User: The target is a DUF7344 domain-containing protein from Halobacteriales, possibly just one domain of it: MKNGVADGRADDSRAVPSPRDSESEAPPLSEDNLFDALSSKRGRYVLLALRRADGPVEIDDLVETVASWETGKPIDLVSQDHRKRVLTSLRHSQLPKLAMMGLIEYDETTVERDSYAEQADPYLDIAAARDQNVDL
The starting binder is a nanobody: QVQLVESGGGLVQPGGSLRLSCAASRSISDFFQMGWYRQAPGKERESVASHVLFAPPYYADSVKGRFTISRDNAKNTVYLQMNSLKPEDTAVYYCTTFVDVRQPDSWGQGTQVTVSS

This is the structural model for those sequences.
Amino acid sequence: MKNGVADGRADDSRAVPSPRDSESEAPPLSEDNLFDALSSKRGRYVLLALRRADGPVEIDDLVETVASWETGKPIDLVSQDHRKRVLTSLRHSQLPKLAMMGLIEYDETTVERDSYAEQADPYLDIAAARDQNVDL
Amino acid sequence: QVQLVESGGGLVQPGGSLRLSCAASRSISDFFQMGWYRQAPGKERESVASHVLFAPPYYADSVKGRFTISRDNAKNTVYLQMNSLKPEDTAVYYCTTFVDVRQPDSWGQGTQVTVSS
């Protein structure tokens, strides 16, 4: 993601309130890209699962977690057909998209957070806080 | 490592209500899935209710419409409101959290619920 130093001109790159981070090797993701990356519930579950795991996660375990979370069912009640659909979706949609944005890296067996992942954390926290407001 | 402490169990007549609480030793907002399991004598532990971020709560068929799970992140507490209790609900109830996919054993000590038959 190379845009040179300070992608330059404020006029050109629209009002960028996040100033000067041109000196860092990994410039901040734009808000549009962050929202795009976070637009999928399965994508948000991937990012949340990896944040909690504190290291690489086996893809099969990630699939079970996502399938369990999106249905609310305990892991042992998630069907094989549902796991297969989630696996197919992650491999063809969520994982490539998140990896392209530098949020994760993955191979055929594992997934883990990558250099941009922490930039998504504040947005995930807001979404989680709004969703968790379940009082009496 | 998180410590969970359940409370609110007791003896209640059929048709009665109880509210179980599960206090956590650290922020429960870090846990994507929290829930309640129960174990009756001579039976395996079974899921009763769970709540996962961004999803509606899950309930076992045997308790749907009678039990409600909720959480209060400010108090680090998960609740199970149990209404219309039946003798079949008699069990030790355990609170759970999942830190990751492979840590289903973050359990409290359990609280006994007895519905007189």
How does it sit on the target?

Expert: The predictions cannot place it reliably. All structures and binding outcomes here come from computation, not experiment. Each trial is compared with the incumbent, the best design so far, and numbering runs sequentially along each chain rather than by an antibody scheme.

User: What does Q33→I do, in the binder's CDR1?

Expert: Computed binding goes down. A polar amide gives way to a branched hydrocarbon, but neither version docks reliably, so contacts cannot explain the decline. Q33 stays.

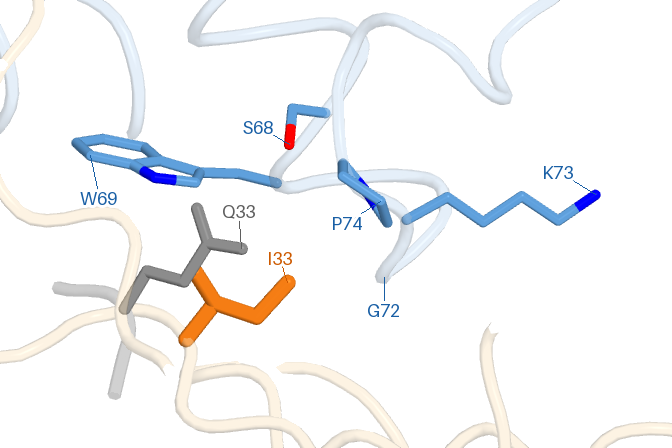
Q33→I near target S68, W69 and G72, with the old side chain gray, the new one orange and target residues blue. The close-ups each come from a single predicted structure, whose polar contacts are dashed; the text follows the consensus of the predictions, so the two can differ.

User: And M34→V next door?

Expert: It is predicted to be tolerated, with no real change. This position usually faces a nanobody's core, and valine keeps it hydrophobic. The placement remains uncertain, and M34 is kept.

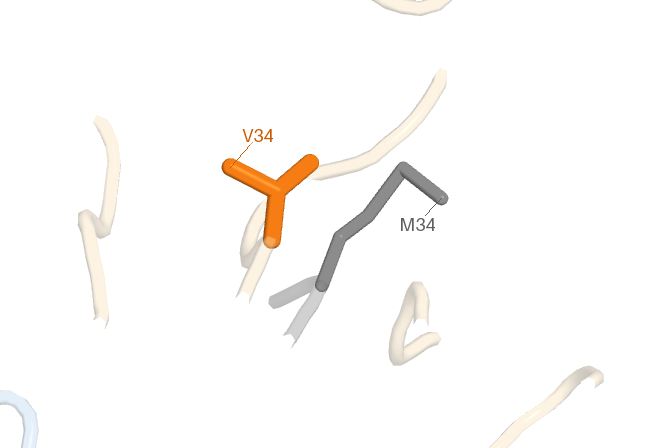
M34→V, with no target residue close enough to draw.

User: What about Y58→G in CDR2?

Expert: The replacement is predicted to be damaging. Glycine removes the side chain and loosens the backbone, though without a dependable pose the cause is unknown. The starting design remains the incumbent.

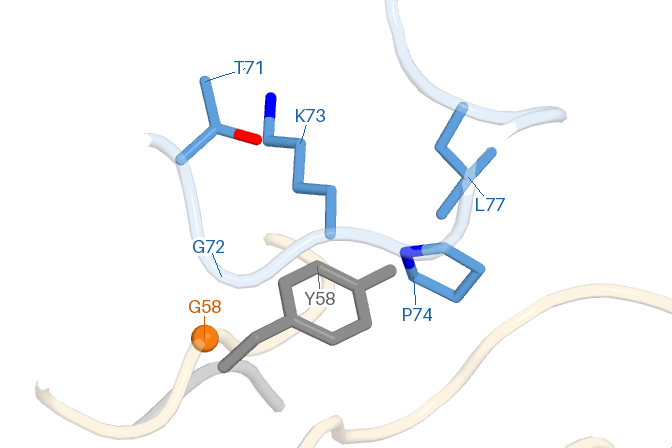
Y58→G near target T71, G72 and K73.

User: How does F32→Y + Y58→F + F98→I + D100→G fare?

Expert: Computed binding goes up, and all four replacements enter the incumbent. A credible pose appears, with the binder's Y32 in CDR1 resting against target W69, a natural partner for an aromatic ring. Binder F58 only grazes target G72, while I98 and G100 in CDR3 make no consistent contact. Since they arrive together, this trial credits none individually.

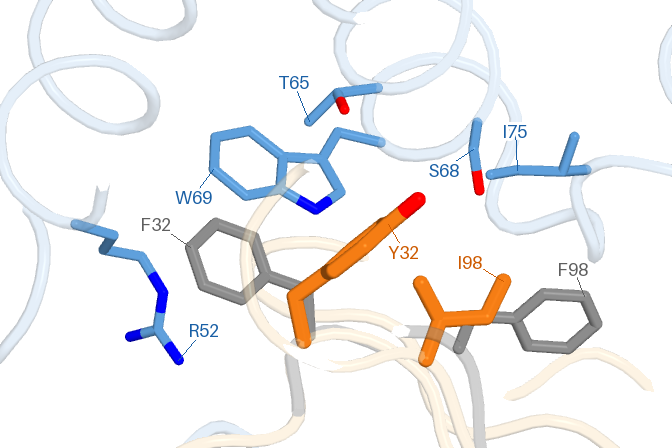
F32→Y and F98→I near target R52, S68 and W69, with the old binder overlaid on the new pose.

User: What happens with Q33→S?

Expert: Computed binding holds level. Glutamine brushes target S68 and K73, and the smaller serine brushes W69 and G72, while binder I98 gains contact with target K73. Trading one light polar touch for another seems to matter little, and Q33 stays.

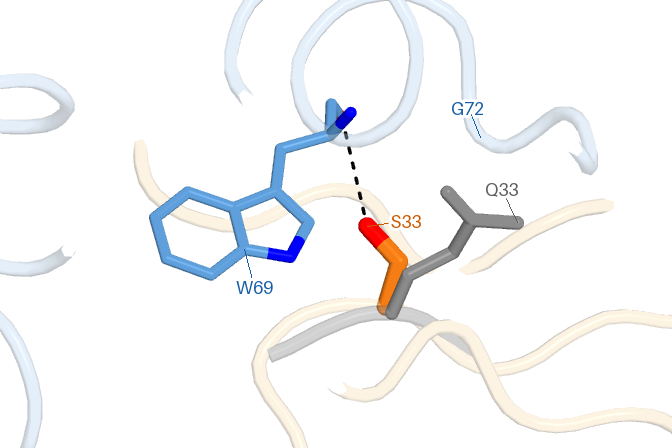
Q33→S near target W69 and G72, with the old binder overlaid on the new pose.

User: And A55→L in CDR2?

Expert: This is predicted to be severely damaging. Alanine lightly touches target W69 and D131, whereas with leucine the binder loses its defined placement. There may be room for only a small side chain, so A55 is retained.

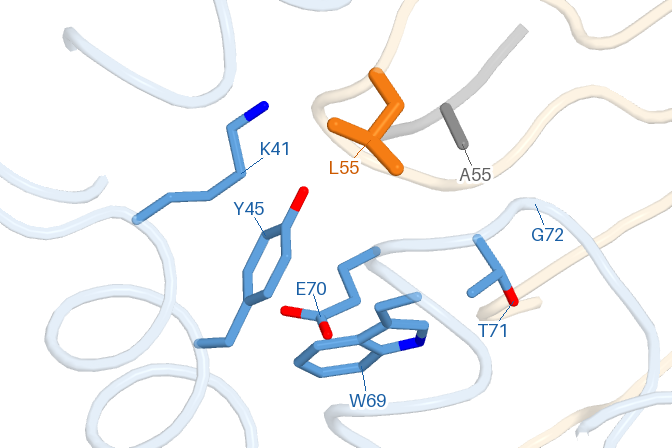
A55→L near target Y45, W69 and E70.

User: What does V101→L do in CDR3?

Expert: It is predicted to be advantageous and joins the incumbent. Valine lies against target V57 and T65. Leucine keeps both, reaches A49 and D61, and adds a backbone hydrogen bond to T65. Its extra length probably fills this partly hydrophobic patch better.

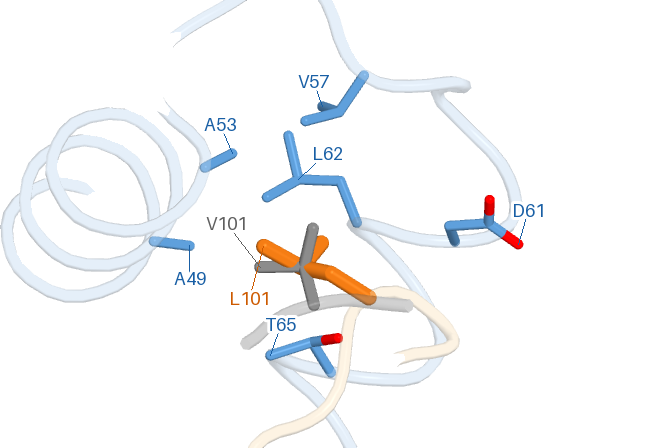
V101→L among target A49, V57, D61 and T65.

User: How about S50→Y at the start of CDR2?

Expert: Computed binding goes down sharply. Serine hydrogen-bonds to the backbone of target G72, and with tyrosine no reliable pose remains. Both carry a hydroxyl, but the large ring probably cannot fit so close to the target's loop. S50 stays.

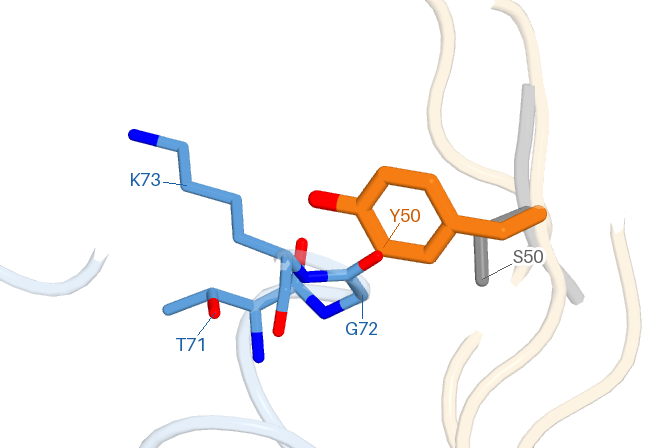
S50→Y near target T71, G72 and K73, with the variant overlaid on the earlier design's pose.

User: What comes of H51→I + L53→Q + P57→Y + V99→D?

Expert: The set is predicted to be heavily damaging and is dropped. In the incumbent's CDR2, H51 leans on target Q132, P57 on L136, and L53 on A128, D131 and Q132, with a backbone hydrogen bond to Y45. V99 in CDR3 meets target R52. The variant no longer docks convincingly. Making L53 and V99 polar may spoil their packing, but the blame cannot be assigned to any one replacement.

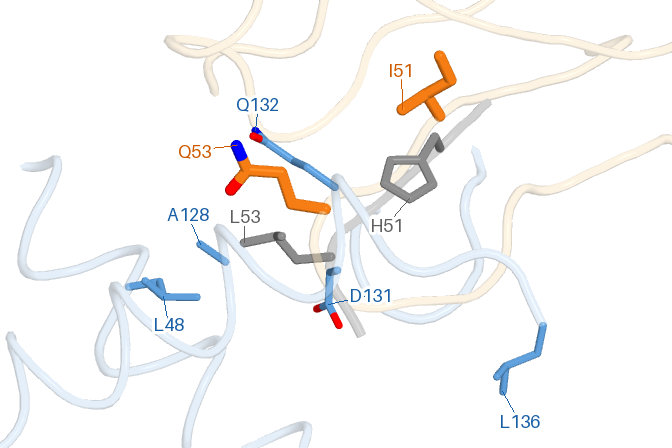
L53→Q and H51→I near target A128, D131 and Q132.

User: And L101→T?

Expert: Computed binding goes down. Threonine merely skims target T65 and I75, giving up leucine's contacts with A49, V57 and D61 and its hydrogen bond to T65. Binder Q33 loses contact with target G72, and a backbone hydrogen bond to target R52 passes from binder D30 to V99. A short, polar side chain seems unable to cover the patch, so L101 stays.

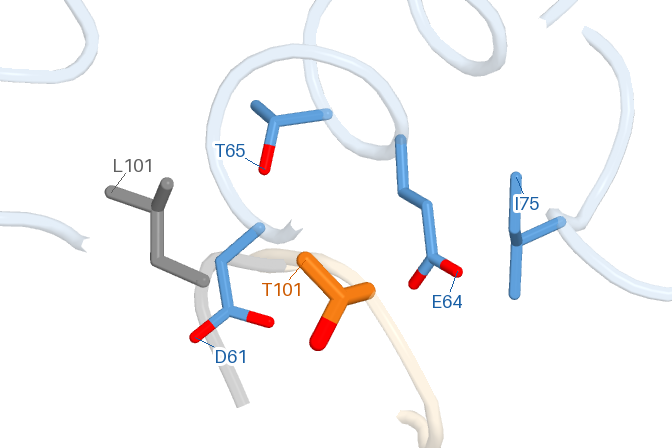
L101→T near target D61, T65 and I75, with the old binder overlaid on the new pose.

User: What about Q33→Y?

Expert: The replacement is predicted to be damaging, and Q33 is kept. In this incumbent, glutamine contacts target W69 and G72 and hydrogen-bonds to the G72 backbone. Tyrosine preserves the G72 interactions but loses W69. Binder I98 gains target P74, while L101 loses its packing against T65. Taken with isoleucine and serine, this suggests that position 33 prefers modest polar side chains to more hydrophobic ones.

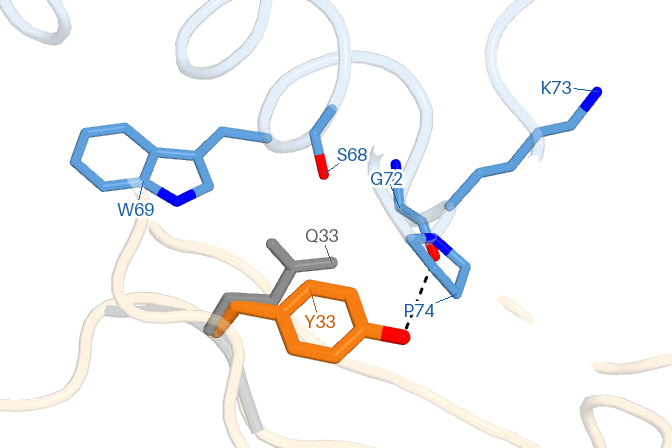
Q33→Y near target W69, G72 and P74.

User: How does F58→Q fare?

Expert: Computed binding goes up substantially, and Q58 enters the incumbent. Phenylalanine presses against target G72 and K73, whereas glutamine only brushes E70 and T71. Elsewhere, binder H51 gains a hydrogen bond to target D131, and I98 gains contact with S68 and a backbone hydrogen bond to W69. Some packing is lost: binder Q33 with target G72, Y37 with P74, and L101 with T65.

Removing the ring may let the binder seat better. Glycine's poor result in the starting design suggests that having a side chain here still matters.

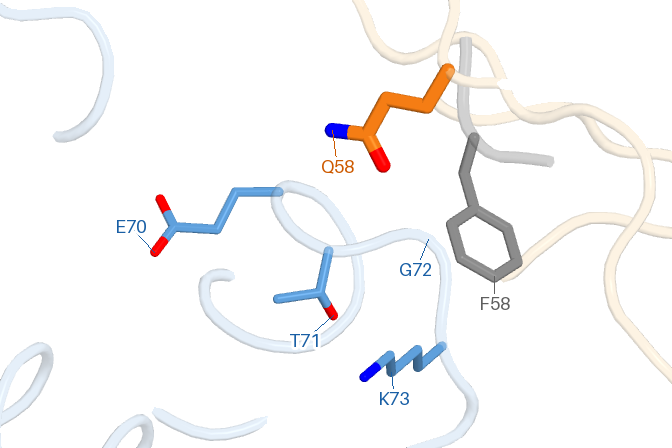
F58→Q beside target E70, T71, G72 and K73.

User: What happens with Y32→F + F54→Y + I98→L + L101→I?

Expert: Computed binding goes down steeply, so the incumbent stands. Each replacement is conservative, yet the pose shifts. Binder F54 in CDR2 nestles among target K41, R44, Y45, L48, A127 and A128, with a backbone hydrogen bond to D131; tyrosine keeps only L48 and A128. Position 32 loses target L48. L98 just grazes W69, K73 and P74, without isoleucine's close fit or hydrogen bond. I101 spreads to target D61 and L62 but lacks the hydrogen bond to T65.

Binder H51 also loses its bond to target D131, and V52 and L53 lose their interactions with Y45. Precise shape appears to matter, though this trial isolates no single cause.

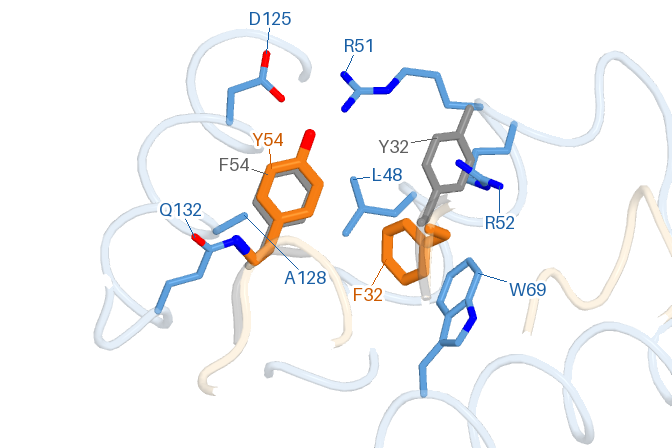
F54→Y and Y32→F near target L48, R52, W69 and A128, with the old binder overlaid on the new pose.

User: And L53→I?

Expert: It is predicted to be tolerated, leaving computed binding essentially unchanged. Isoleucine keeps the backbone hydrogen bond to target Y45 and the contacts with A128, D131 and Q132. It adds packing against Y45 and L48, and binder F54 gains packing against D131. Either aliphatic shape seems to suit the site, and L53 stays.

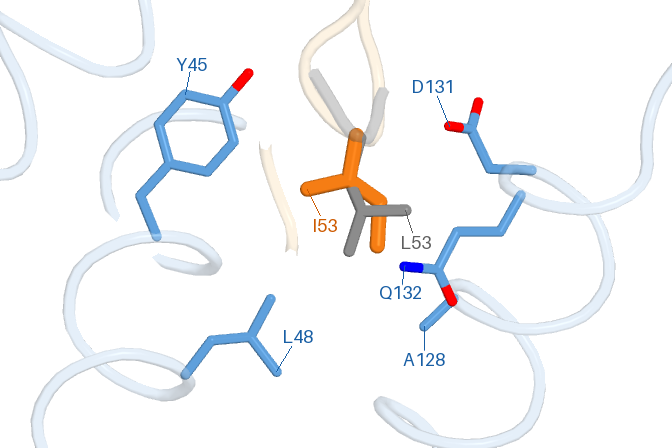
L53→I among target Y45, L48, A128, D131 and Q132.

User: What does Y32→F do alone?

Expert: The prediction is that it is damaging, though less so than the combination containing it. Both rings lie against target L48, R52 and W69, and binder Q33 gains contact with G72, so the contacts do not explain the decline. The hydroxyl evidently helps in the model, and Y32 is kept.

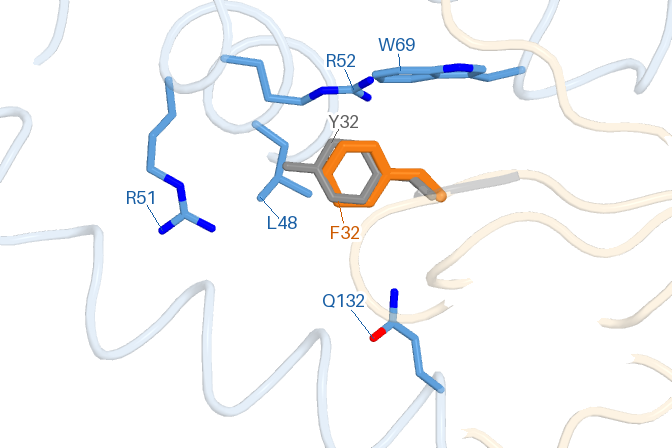
Y32→F beside target L48, R52 and W69.

User: Which design is best overall?

Expert: It is the one carrying F32→Y + Y58→Q + F98→I + D100→G + V101→L. Its computed binding is far above the starting design's, with moderate confidence in the modelled interface.

Its sequence is: QVQLVESGGGLVQPGGSLRLSCAASRSISDFYQMGWYRQAPGKERESVASHVLFAPPQYADSVKGRFTISRDNAKNTVYLQMNSLKPEDTAVYYCTTIVGLRQPDSWGQGTQVTVSS

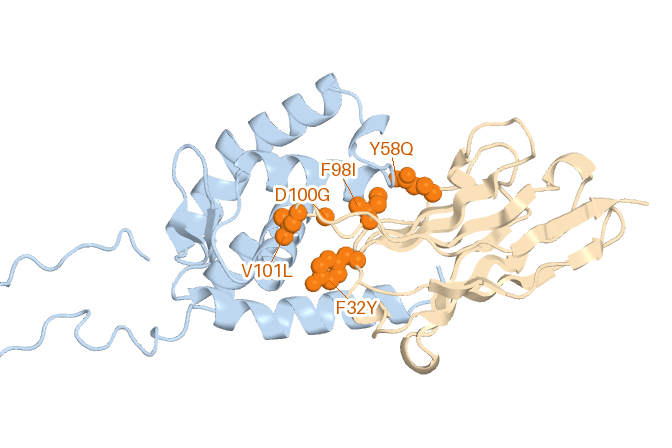
The final complex, with the target pale blue, the binder pale orange and side chains that differ from the start as orange spheres.

User: What does this target want from a binder?

Expert: The predictions favor hydrophobic and aromatic side chains against a mostly helical surface. In CDR1, that means tyrosine at 32, against target L48, R52 and W69. In CDR2, leucine or isoleucine suits 53, and F54 sits between target Y45, L48 and A128. In CDR3, I98 covers target S68, W69, G72 and K73, and leucine outperforms valine and threonine at 101, by target A49, A53 and V57. F54 and I98 are never varied alone, so their preferences are less certain.

Polar links complete the modelled interface. Binder H51 hydrogen-bonds to target D131, S29 and framework N73 to Q132, framework Y37 to the G72 backbone, and the V99 backbone to R52. Binder R102 forms a salt bridge with target D61.

Near the target's G72 loop, the predictions favor glutamine at binder position 58 and glutamine or serine at 33. They argue against bulk at 50 or 55, isoleucine or tyrosine at 33, a short polar residue at 101, and removing the hydroxyl at 32.